Editing a minibinder against a Streptomyces immunity protein

The target is an Immunity protein 35 domain-containing protein from Streptomyces, possibly a single domain of it.

Target sequence: MLSKEEALDFAAALLRRVYPEKTDSLVMVPEKCVEYAYGWAIAFDWKEHIETGDWLLSPITSVVIVPHDGGKAHFPPSVLPVDDYMHRRASGDWPPKE

Starting binder sequence: QDVIEFVEDVLEEVFKEYKDNGDEDIADKLKKYFEEEFDDEGKELLEDVEDIEDLRFFLEDFGDRFARRLEEHDYEAVKDKFVEEIQKFIDNL

Computed backbone of the complex, before any changes:
Amino acid sequence: MLSKEEALDFAAALLRRVYPEKTDSLVMVPEKCVEYAYGWAIAFDWKEHIETGDWLLSPITSVVIVPHDGGKAHFPPSVLPVDDYMHRRASGDWPPKE
Amino acid sequence: QDVIEFVEDVLEEVFKEYKDNGDEDIADKLKKYFEEEFDDEGKELLEDVEDIEDLRFFLEDFGDRFARRLEEHDYEAVKDKFVEEIQKFIDNL
Repeated sequence: MLSKEEALDFAAALLRRVYPEKTDSLVMVPEKCVEYAYGWAIAFDWKEHIETGDWLLSPITSVVIVPHDGGKAHFPPSVLPVDDYMHRRASGDWPPKE
Repeated sequence: QDVIEFVEDVLEEVFKEYKDNGDEDIADKLKKYFEEEFDDEGKELLEDVEDIEDLRFFLEDFGDRFARRLEEHDYEAVKDKFVEEIQKFIDNL
């Protein structure tokens, strides 16, 4: 089981790797993070969006999934609400059957 | 490399109407909004990708996230054109 602090660290590491030019802009949002049985849904934002309110400066992908089981931090699929994705992962119902 | 170029061509076609009607400033902003995040996330994914199906999934998934942003902010006509054009590209992979 990962603590919120551990999950935030893993998510930040992924985000710094994916967005190396935006490392100084990265703001973790611990008050919006949600724990599920499968893992954490970790919220983040860009400083420029927070400062200006301009939606064109917001992240298109704004959540990172950090599994409790030591799996890779990753971005959730867009096709489902995050709650549904996390529930399916916890029950072993992922990936979807064709 | 070639995937990024094709996506740029898709975006050029999507925003063509806006440029022709003098809405070039917003068209450039929307294009930049998509491209900056797509390029960074795509580079990370593509380091691990060995299969065209993983690329197709990424394009569908990231494209859907962008389309939702367009719809949320009342760019539904742009969203509809984007969905049409990106799907043509995906279908020809």

All structures and binding effects described here are computed, and none has been measured.

1. Q: The template, meaning the best design so far, is initially the starting binder. What does glutamate in place of its Arg69 do?
A: The mutant is a poorer predicted binder and cannot be placed reliably on the target. In the template, this helix 3 arginine lies against the target's Ile60 and hydrogen-bonds to the backbone of Pro59 and Ile60. Glutamate is shorter and cannot donate to backbone carbonyls, which probably explains the loss. The template stays, as it does whenever a mutant falls short.

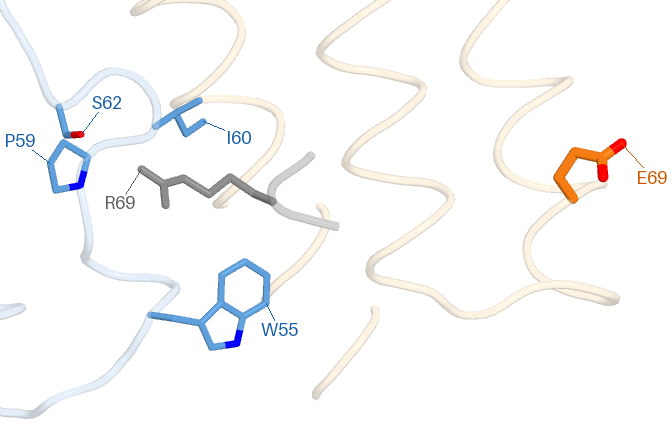
Glutamate in place of Arg69, overlaid on the template's pose near target Pro59 and Ile60, with the old side chain gray, the new one orange and target residues blue. Dashes in these pictures mark polar contacts in a single prediction; a bond that most other predictions lack is treated as absent in the text.

2. Q: How does the binder fare with tryptophan in place of both Lys29 and Glu37, and glutamate in place of Arg65?
A: These edits are predicted to diminish binding, and the mutant's position is uncertain. In helix 2, Lys29 touches the target's Leu56, and Glu37 hydrogen-bonds to its Tyr19 and Thr61. Arg65, in helix 3, bonds to target Thr61 and the Pro76 backbone. Added bulk or reversed charge could disrupt this network, but their effects cannot be separated.

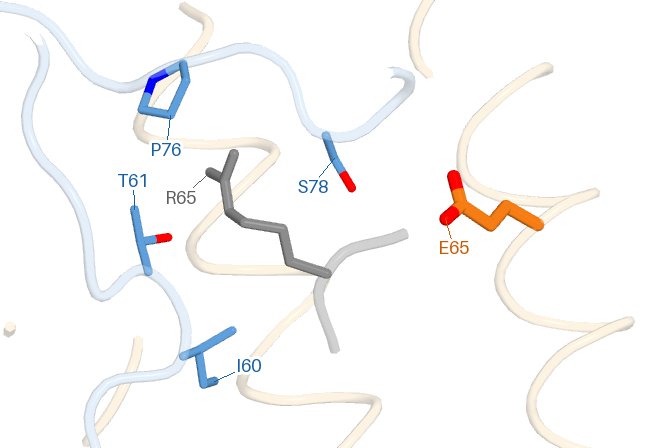
Glutamate in place of Arg65, overlaid near target Ile60, Thr61, Pro76 and Ser78.

3. Q: What follows from phenylalanine in place of the binder's Tyr33, serine in place of Asp61 and lysine in place of Arg69?
A: The result is a poorer predicted binder, with no dependable pose. Tyr33, in helix 2, rests against the target's Trp55, Leu56 and Ile60 and hydrogen-bonds to Ser58, a bond phenylalanine cannot make. The shorter serine may miss the target Ser78 backbone that Asp61 reaches, and lysine offers fewer bonding options than arginine. Any of these could contribute.

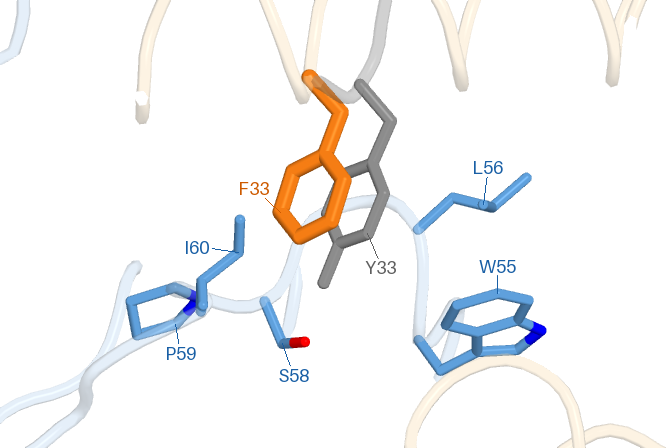
Phenylalanine in place of Tyr33, beside target Trp55, Leu56, Ser58 and Ile60.

4. Q: What happens with only asparagine in place of the binder's Asp61?
A: The edit is predicted to diminish binding, and no clear pose emerges. Asp61, in helix 3, sits against the target's Pro77 and Ser78 and hydrogen-bonds to the Ser78 backbone. Asparagine is nearly the same size, so the inference is that this loop favors a charged carboxylate, a strong acceptor for backbone NH groups.

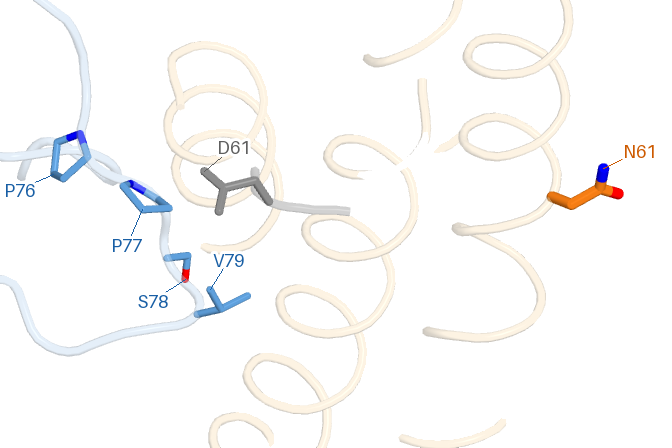
Asparagine in place of Asp61, overlaid near target Pro77, Ser78 and Val79.

5. Q: What is the effect of histidine in place of the binder's Glu41?
A: This mutant is a better predicted binder. Glu41, in helix 2, hydrogen-bonds to the target's Thr61 and touches Phe75. Histidine gives up that bond but nestles against Tyr19, Thr61 and Phe75, and a largely neutral side chain plausibly suits these aromatic neighbors better than an acid. Elsewhere, the binder's Phe66 gains contact with target Ile60, while Asp48 loses its salt bridge to target Lys72 and Arg69 its bond to the Ile60 backbone. His41 enters the template.

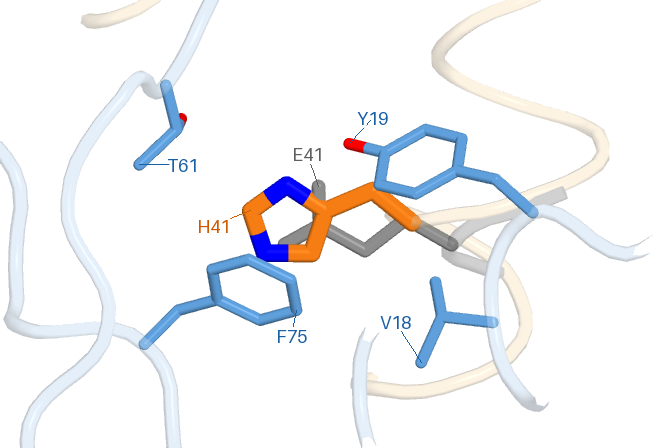
Histidine in place of Glu41, among target Tyr19, Thr61 and Phe75.

6. Q: How does methionine in place of the binder's Glu44 affect the design?
A: It is predicted to diminish binding sharply, leaving the binder's placement unresolved. Glu44, in helix 2, forms a salt bridge with the target's Arg17 and leans on Val18. Methionine could still meet the valine but cannot pair with the arginine, which suggests that the charge matters.

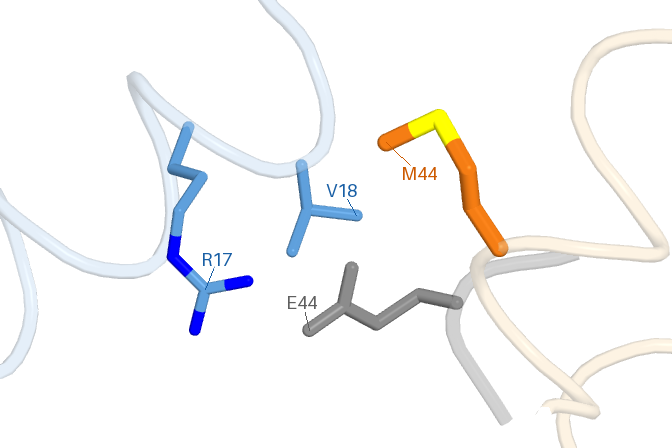
Methionine in place of Glu44, overlaid near target Arg17 and Val18.

7. Q: What comes of isoleucine in place of the binder's Asp40, tyrosine in place of Phe57 and glutamate in place of Asp64?
A: The mutant is a much poorer predicted binder and lacks a trustworthy pose. Asp40, in helix 2, meets the target's Val18 and Tyr19. In helix 3, Phe57 and Asp64 touch target Val79, and Asp64 also hydrogen-bonds to Ser78. Each replacement is bulkier, so crowding is possible, though no single cause is isolated.

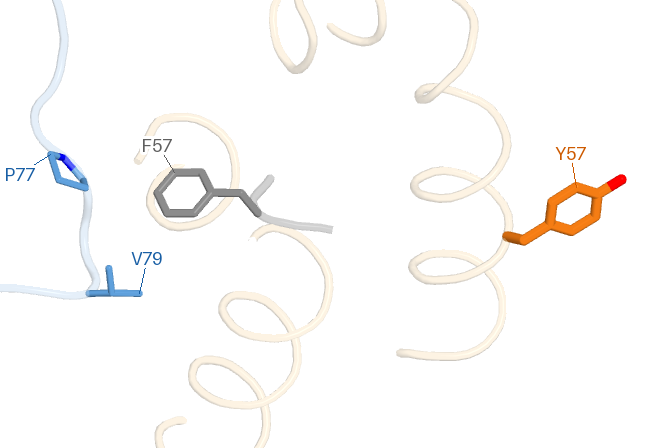
Tyrosine in place of Phe57, overlaid near target Pro77 and Val79.

8. Q: Suppose the binder has threonine in place of Glu37, asparagine in place of Asp61 and tyrosine in place of Arg69. What then?
A: Predicted binding is greatly diminished, and the model cannot settle on an arrangement. In the template, Glu37 hydrogen-bonds to the target's Tyr19, Asp61 to the backbone of Ser78 and Val79, and Arg69 to Ser58 and the Pro59 backbone. All these bonds are put at risk. Asn61 is unfavorable alone in mutant 4, but its share here is unknown.

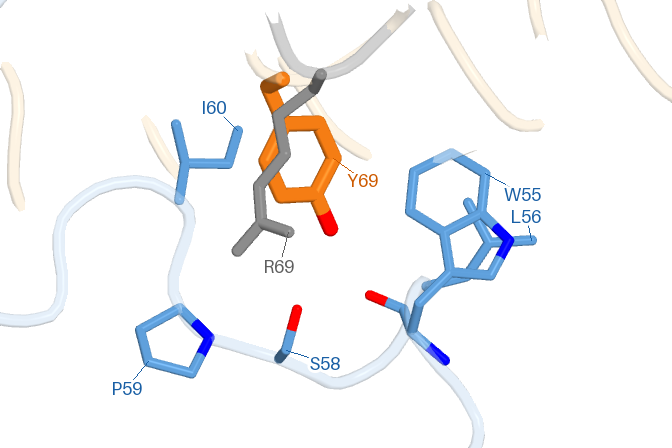
Tyrosine in place of Arg69, overlaid near target Trp55, Ser58, Pro59 and Ile60.

9. Q: How does the binder respond to tyrosine in place of Lys29, isoleucine in place of Glu37 and serine in place of Tyr75?
A: A far poorer predicted binder results, with its orientation in doubt. Isoleucine cannot reproduce Glu37's hydrogen bond to the target's Tyr19. Serine removes the ring with which Tyr75, in a binder loop, meets target Trp55, and tyrosine adds bulk beside target Leu56. Polar and nonpolar contacts may both suffer.

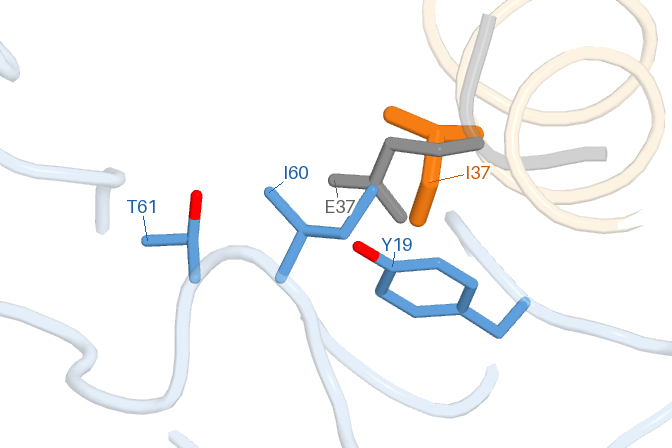
Isoleucine in place of Glu37, overlaid near target Tyr19, Ile60 and Thr61.

10. Q: What about phenylalanine in place of the binder's Tyr33, alanine in place of Phe34 and serine in place of Asp61?
A: The combination is predicted to diminish binding severely and yields no credible pose. As in mutant 3, it removes the hydroxyl facing the target's Ser58 and the carboxylate facing its Ser78 loop. Alanine also strips away the helix 2 ring that touches target Ile60, possibly leaving a cavity.

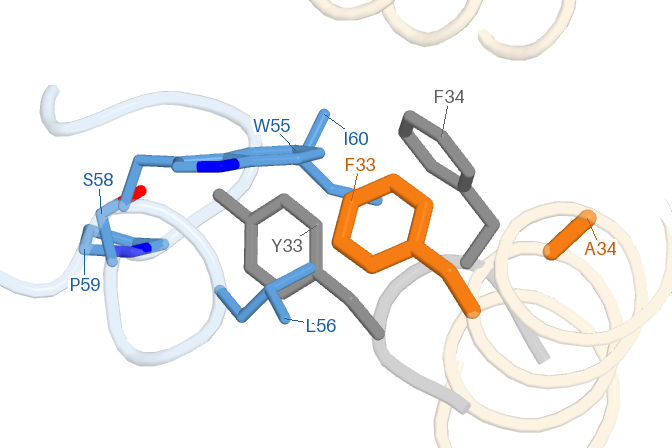
Phenylalanine in place of Tyr33 and alanine in place of Phe34, near target Trp55, Ser58 and Ile60.

11. Q: What do serine in place of the binder's Asp48, histidine in place of Asp61 and lysine in place of Arg65 do?
A: They make a much poorer predicted binder whose contacts cannot be read reliably. Asp48, in helix 2, has no stable target partner in this template. Asp61 bonds to the target's backbone at Ser78 and Val79, and Arg65 to Thr61 and the Pro76 backbone. The helix 3 edits are therefore likelier causes, though neither is tested alone.

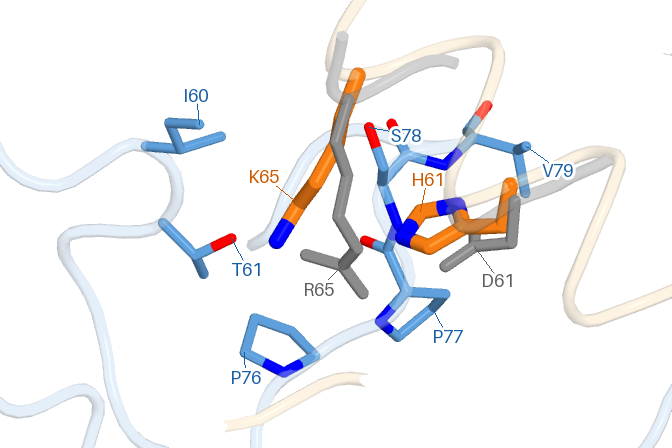
Histidine in place of Asp61 and lysine in place of Arg65, overlaid near target Thr61, Pro76, Ser78 and Val79.

12. Q: What is the outcome of valine in place of the binder's Leu30, leucine in place of Glu44 and glutamate in place of Asp61?
A: These edits are predicted to diminish binding greatly, and no firm pose is found. Valine shortens a helix 2 side chain that reaches the target's Trp55, and leucine cannot form the salt bridge with its Arg17. Glutamate keeps the charge of Asp61 but may overshoot the target backbone. The combination leaves that question of length open.

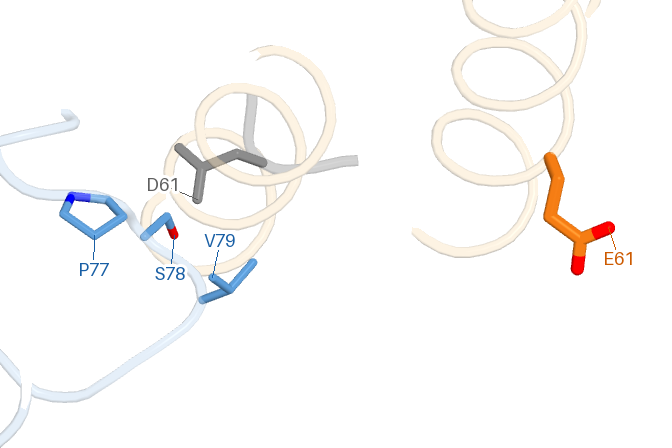
Glutamate in place of Asp61, overlaid near target Pro77, Ser78 and Val79.

13. Q: What does methionine in place of the binder's Lys29 do on its own?
A: The mutant is a far poorer predicted binder, with no assured placement. Lys29's only target contact is with Leu56, which methionine might be expected to suit. The contacts do not explain this result.

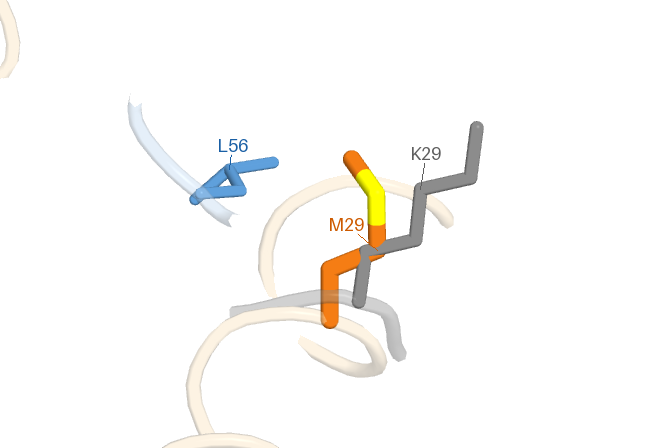
Methionine in place of Lys29, beside target Leu56.

14. Q: How does the binder do with isoleucine in place of Leu11, methionine in place of Leu30 and lysine in place of His73?
A: Predicted binding diminishes steeply, and the complex is poorly defined. Leu30 and His73, from helices 2 and 3, both touch the target's Trp55, so the edits may disturb the fit around that ring. Leu11, in helix 1, has no lasting target contact, but changing it could affect the binder's own fold.

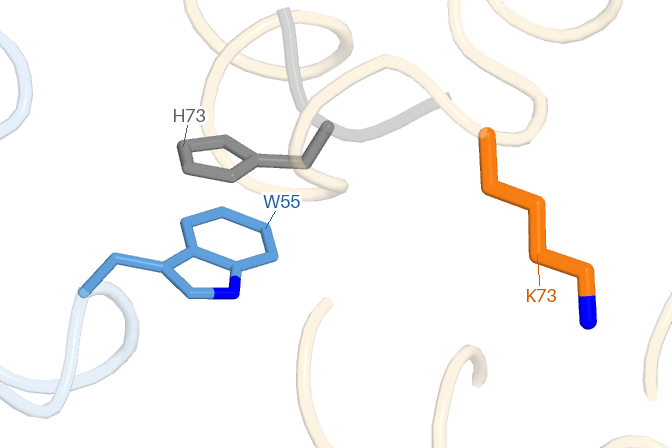
Lysine in place of His73, overlaid near target Trp55.

15. Q: What results from glutamine in place of the binder's His41, glutamate in place of Leu45 and serine in place of Glu53?
A: Together they are predicted to boost binding. Gln41 keeps histidine's contacts, reaches the target's Ile60, and hydrogen-bonds to Tyr19 and to Thr61, including its backbone. A flexible, neutral amide seems well suited to this partly polar site, although the credit cannot be divided. Glu45, in helix 2, touches target Phe75, which leucine does not, while position 53 in helix 3 remains without a steady partner. The binder's Glu44 gains a salt bridge to target Lys72, and Tyr33 loses its bond to the Ser58 side chain. All three edits carry forward.

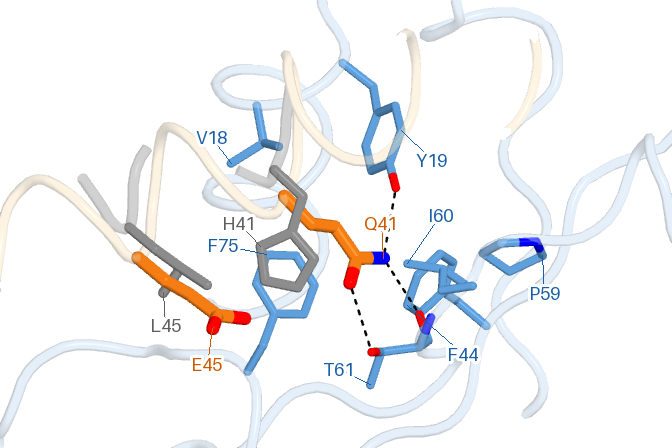
Glutamine in place of His41 and glutamate in place of Leu45, near target Tyr19, Ile60, Thr61 and Phe75.

16. Q: What happens with methionine in place of the binder's Leu30, serine in place of Asp40 and asparagine in place of Arg68?
A: The mutant is a better predicted binder. Met30 extends leucine's contact with the target's Trp55 to Leu56, so methionine here need not be the problem in mutant 14. Ser40 touches target Val18 and Tyr19, where this template's Asp40 touches only Tyr19, and removing the acid may ease repulsion from target Glu21. Asn68, in helix 3, only grazes target Ser78, giving up arginine's bond to its backbone. The binder's Phe34 also gains contact with Trp55. The gain belongs to the set, which joins the template.

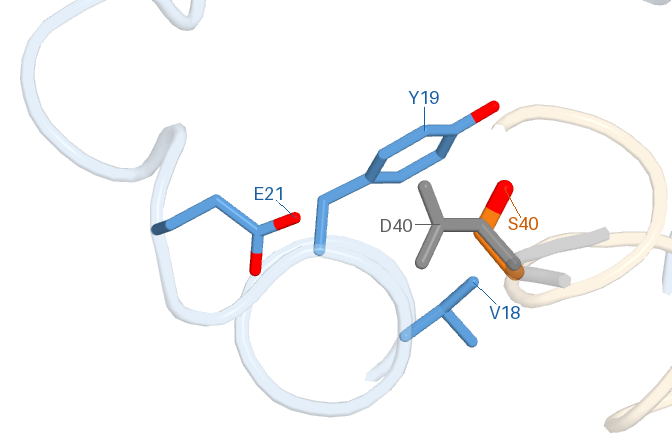
Serine in place of Asp40, near target Val18, Tyr19 and Glu21.

17. Q: What is the effect of methionine in place of the binder's Gln41, tyrosine in place of Arg69 and isoleucine in place of His73?
A: The edits are predicted to diminish binding sharply. Met41 still touches the target's Ile60, Thr61 and Phe75 but loses glutamine's hydrogen bonds. Tyr69 trades arginine's bonds to target Ser58, Pro59 and Ile60 for bonding to the Trp55 backbone. Ile73 keeps the Trp55 contact, while the binder's Tyr33 and Phe34 lose theirs. Much of the packing survives, so the lost hydrogen bonds are a plausible cause. The template is unchanged.

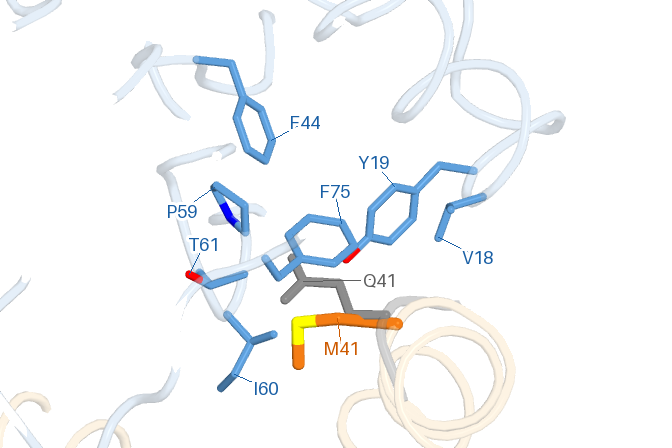
Methionine in place of Gln41, near target Tyr19, Ile60, Thr61 and Phe75.

The best design overall is mutant 16, a far better predicted binder than the start, with a confidently modelled interface. Its new residues are Met30, Ser40, Gln41, Glu45, Ser53 and Asn68.

Final binder sequence: QDVIEFVEDVLEEVFKEYKDNGDEDIADKMKKYFEEEFDSQGKEELEDVEDISDLRFFLEDFGDRFANRLEEHDYEAVKDKFVEEIQKFIDNL

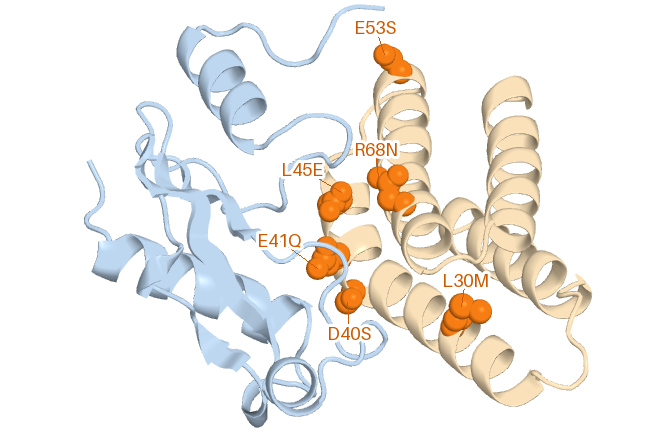
The final complex, with the target pale blue, the binder pale orange and side chains that differ from the start as orange spheres.

What this target wants, according to the predictions, is nonpolar packing supported by well-placed polar groups from helices 2 and 3. Its Trp55, Leu56 and Ile60 are covered by the binder's Met30, Tyr33, Phe34, Phe66 and His73, while the binder's Phe57 meets Pro77, Val79, Trp94 and Pro96.

Near the target's Tyr19 and Thr61, the predictions favor a neutral hydrogen-bonding side chain such as Gln41, alongside Glu37, Arg65 and a small Ser40. They favor an acid at binder position 44 for target Arg17 and Lys72, aspartate at 61 for the Ser78 and Val79 backbone, and arginine at 69 for the loop from Ser58 to Ile60.

The clearest edits to avoid, each unfavorable alone, are glutamate at binder position 69, asparagine at 61, and methionine at 44 or, for unexplained reasons, at 29. The predictions also disfavor trading the hydrogen bonds of Tyr33, Glu37, Gln41 or Arg65 for other side chains that cannot match them, though that evidence comes only from combined edits.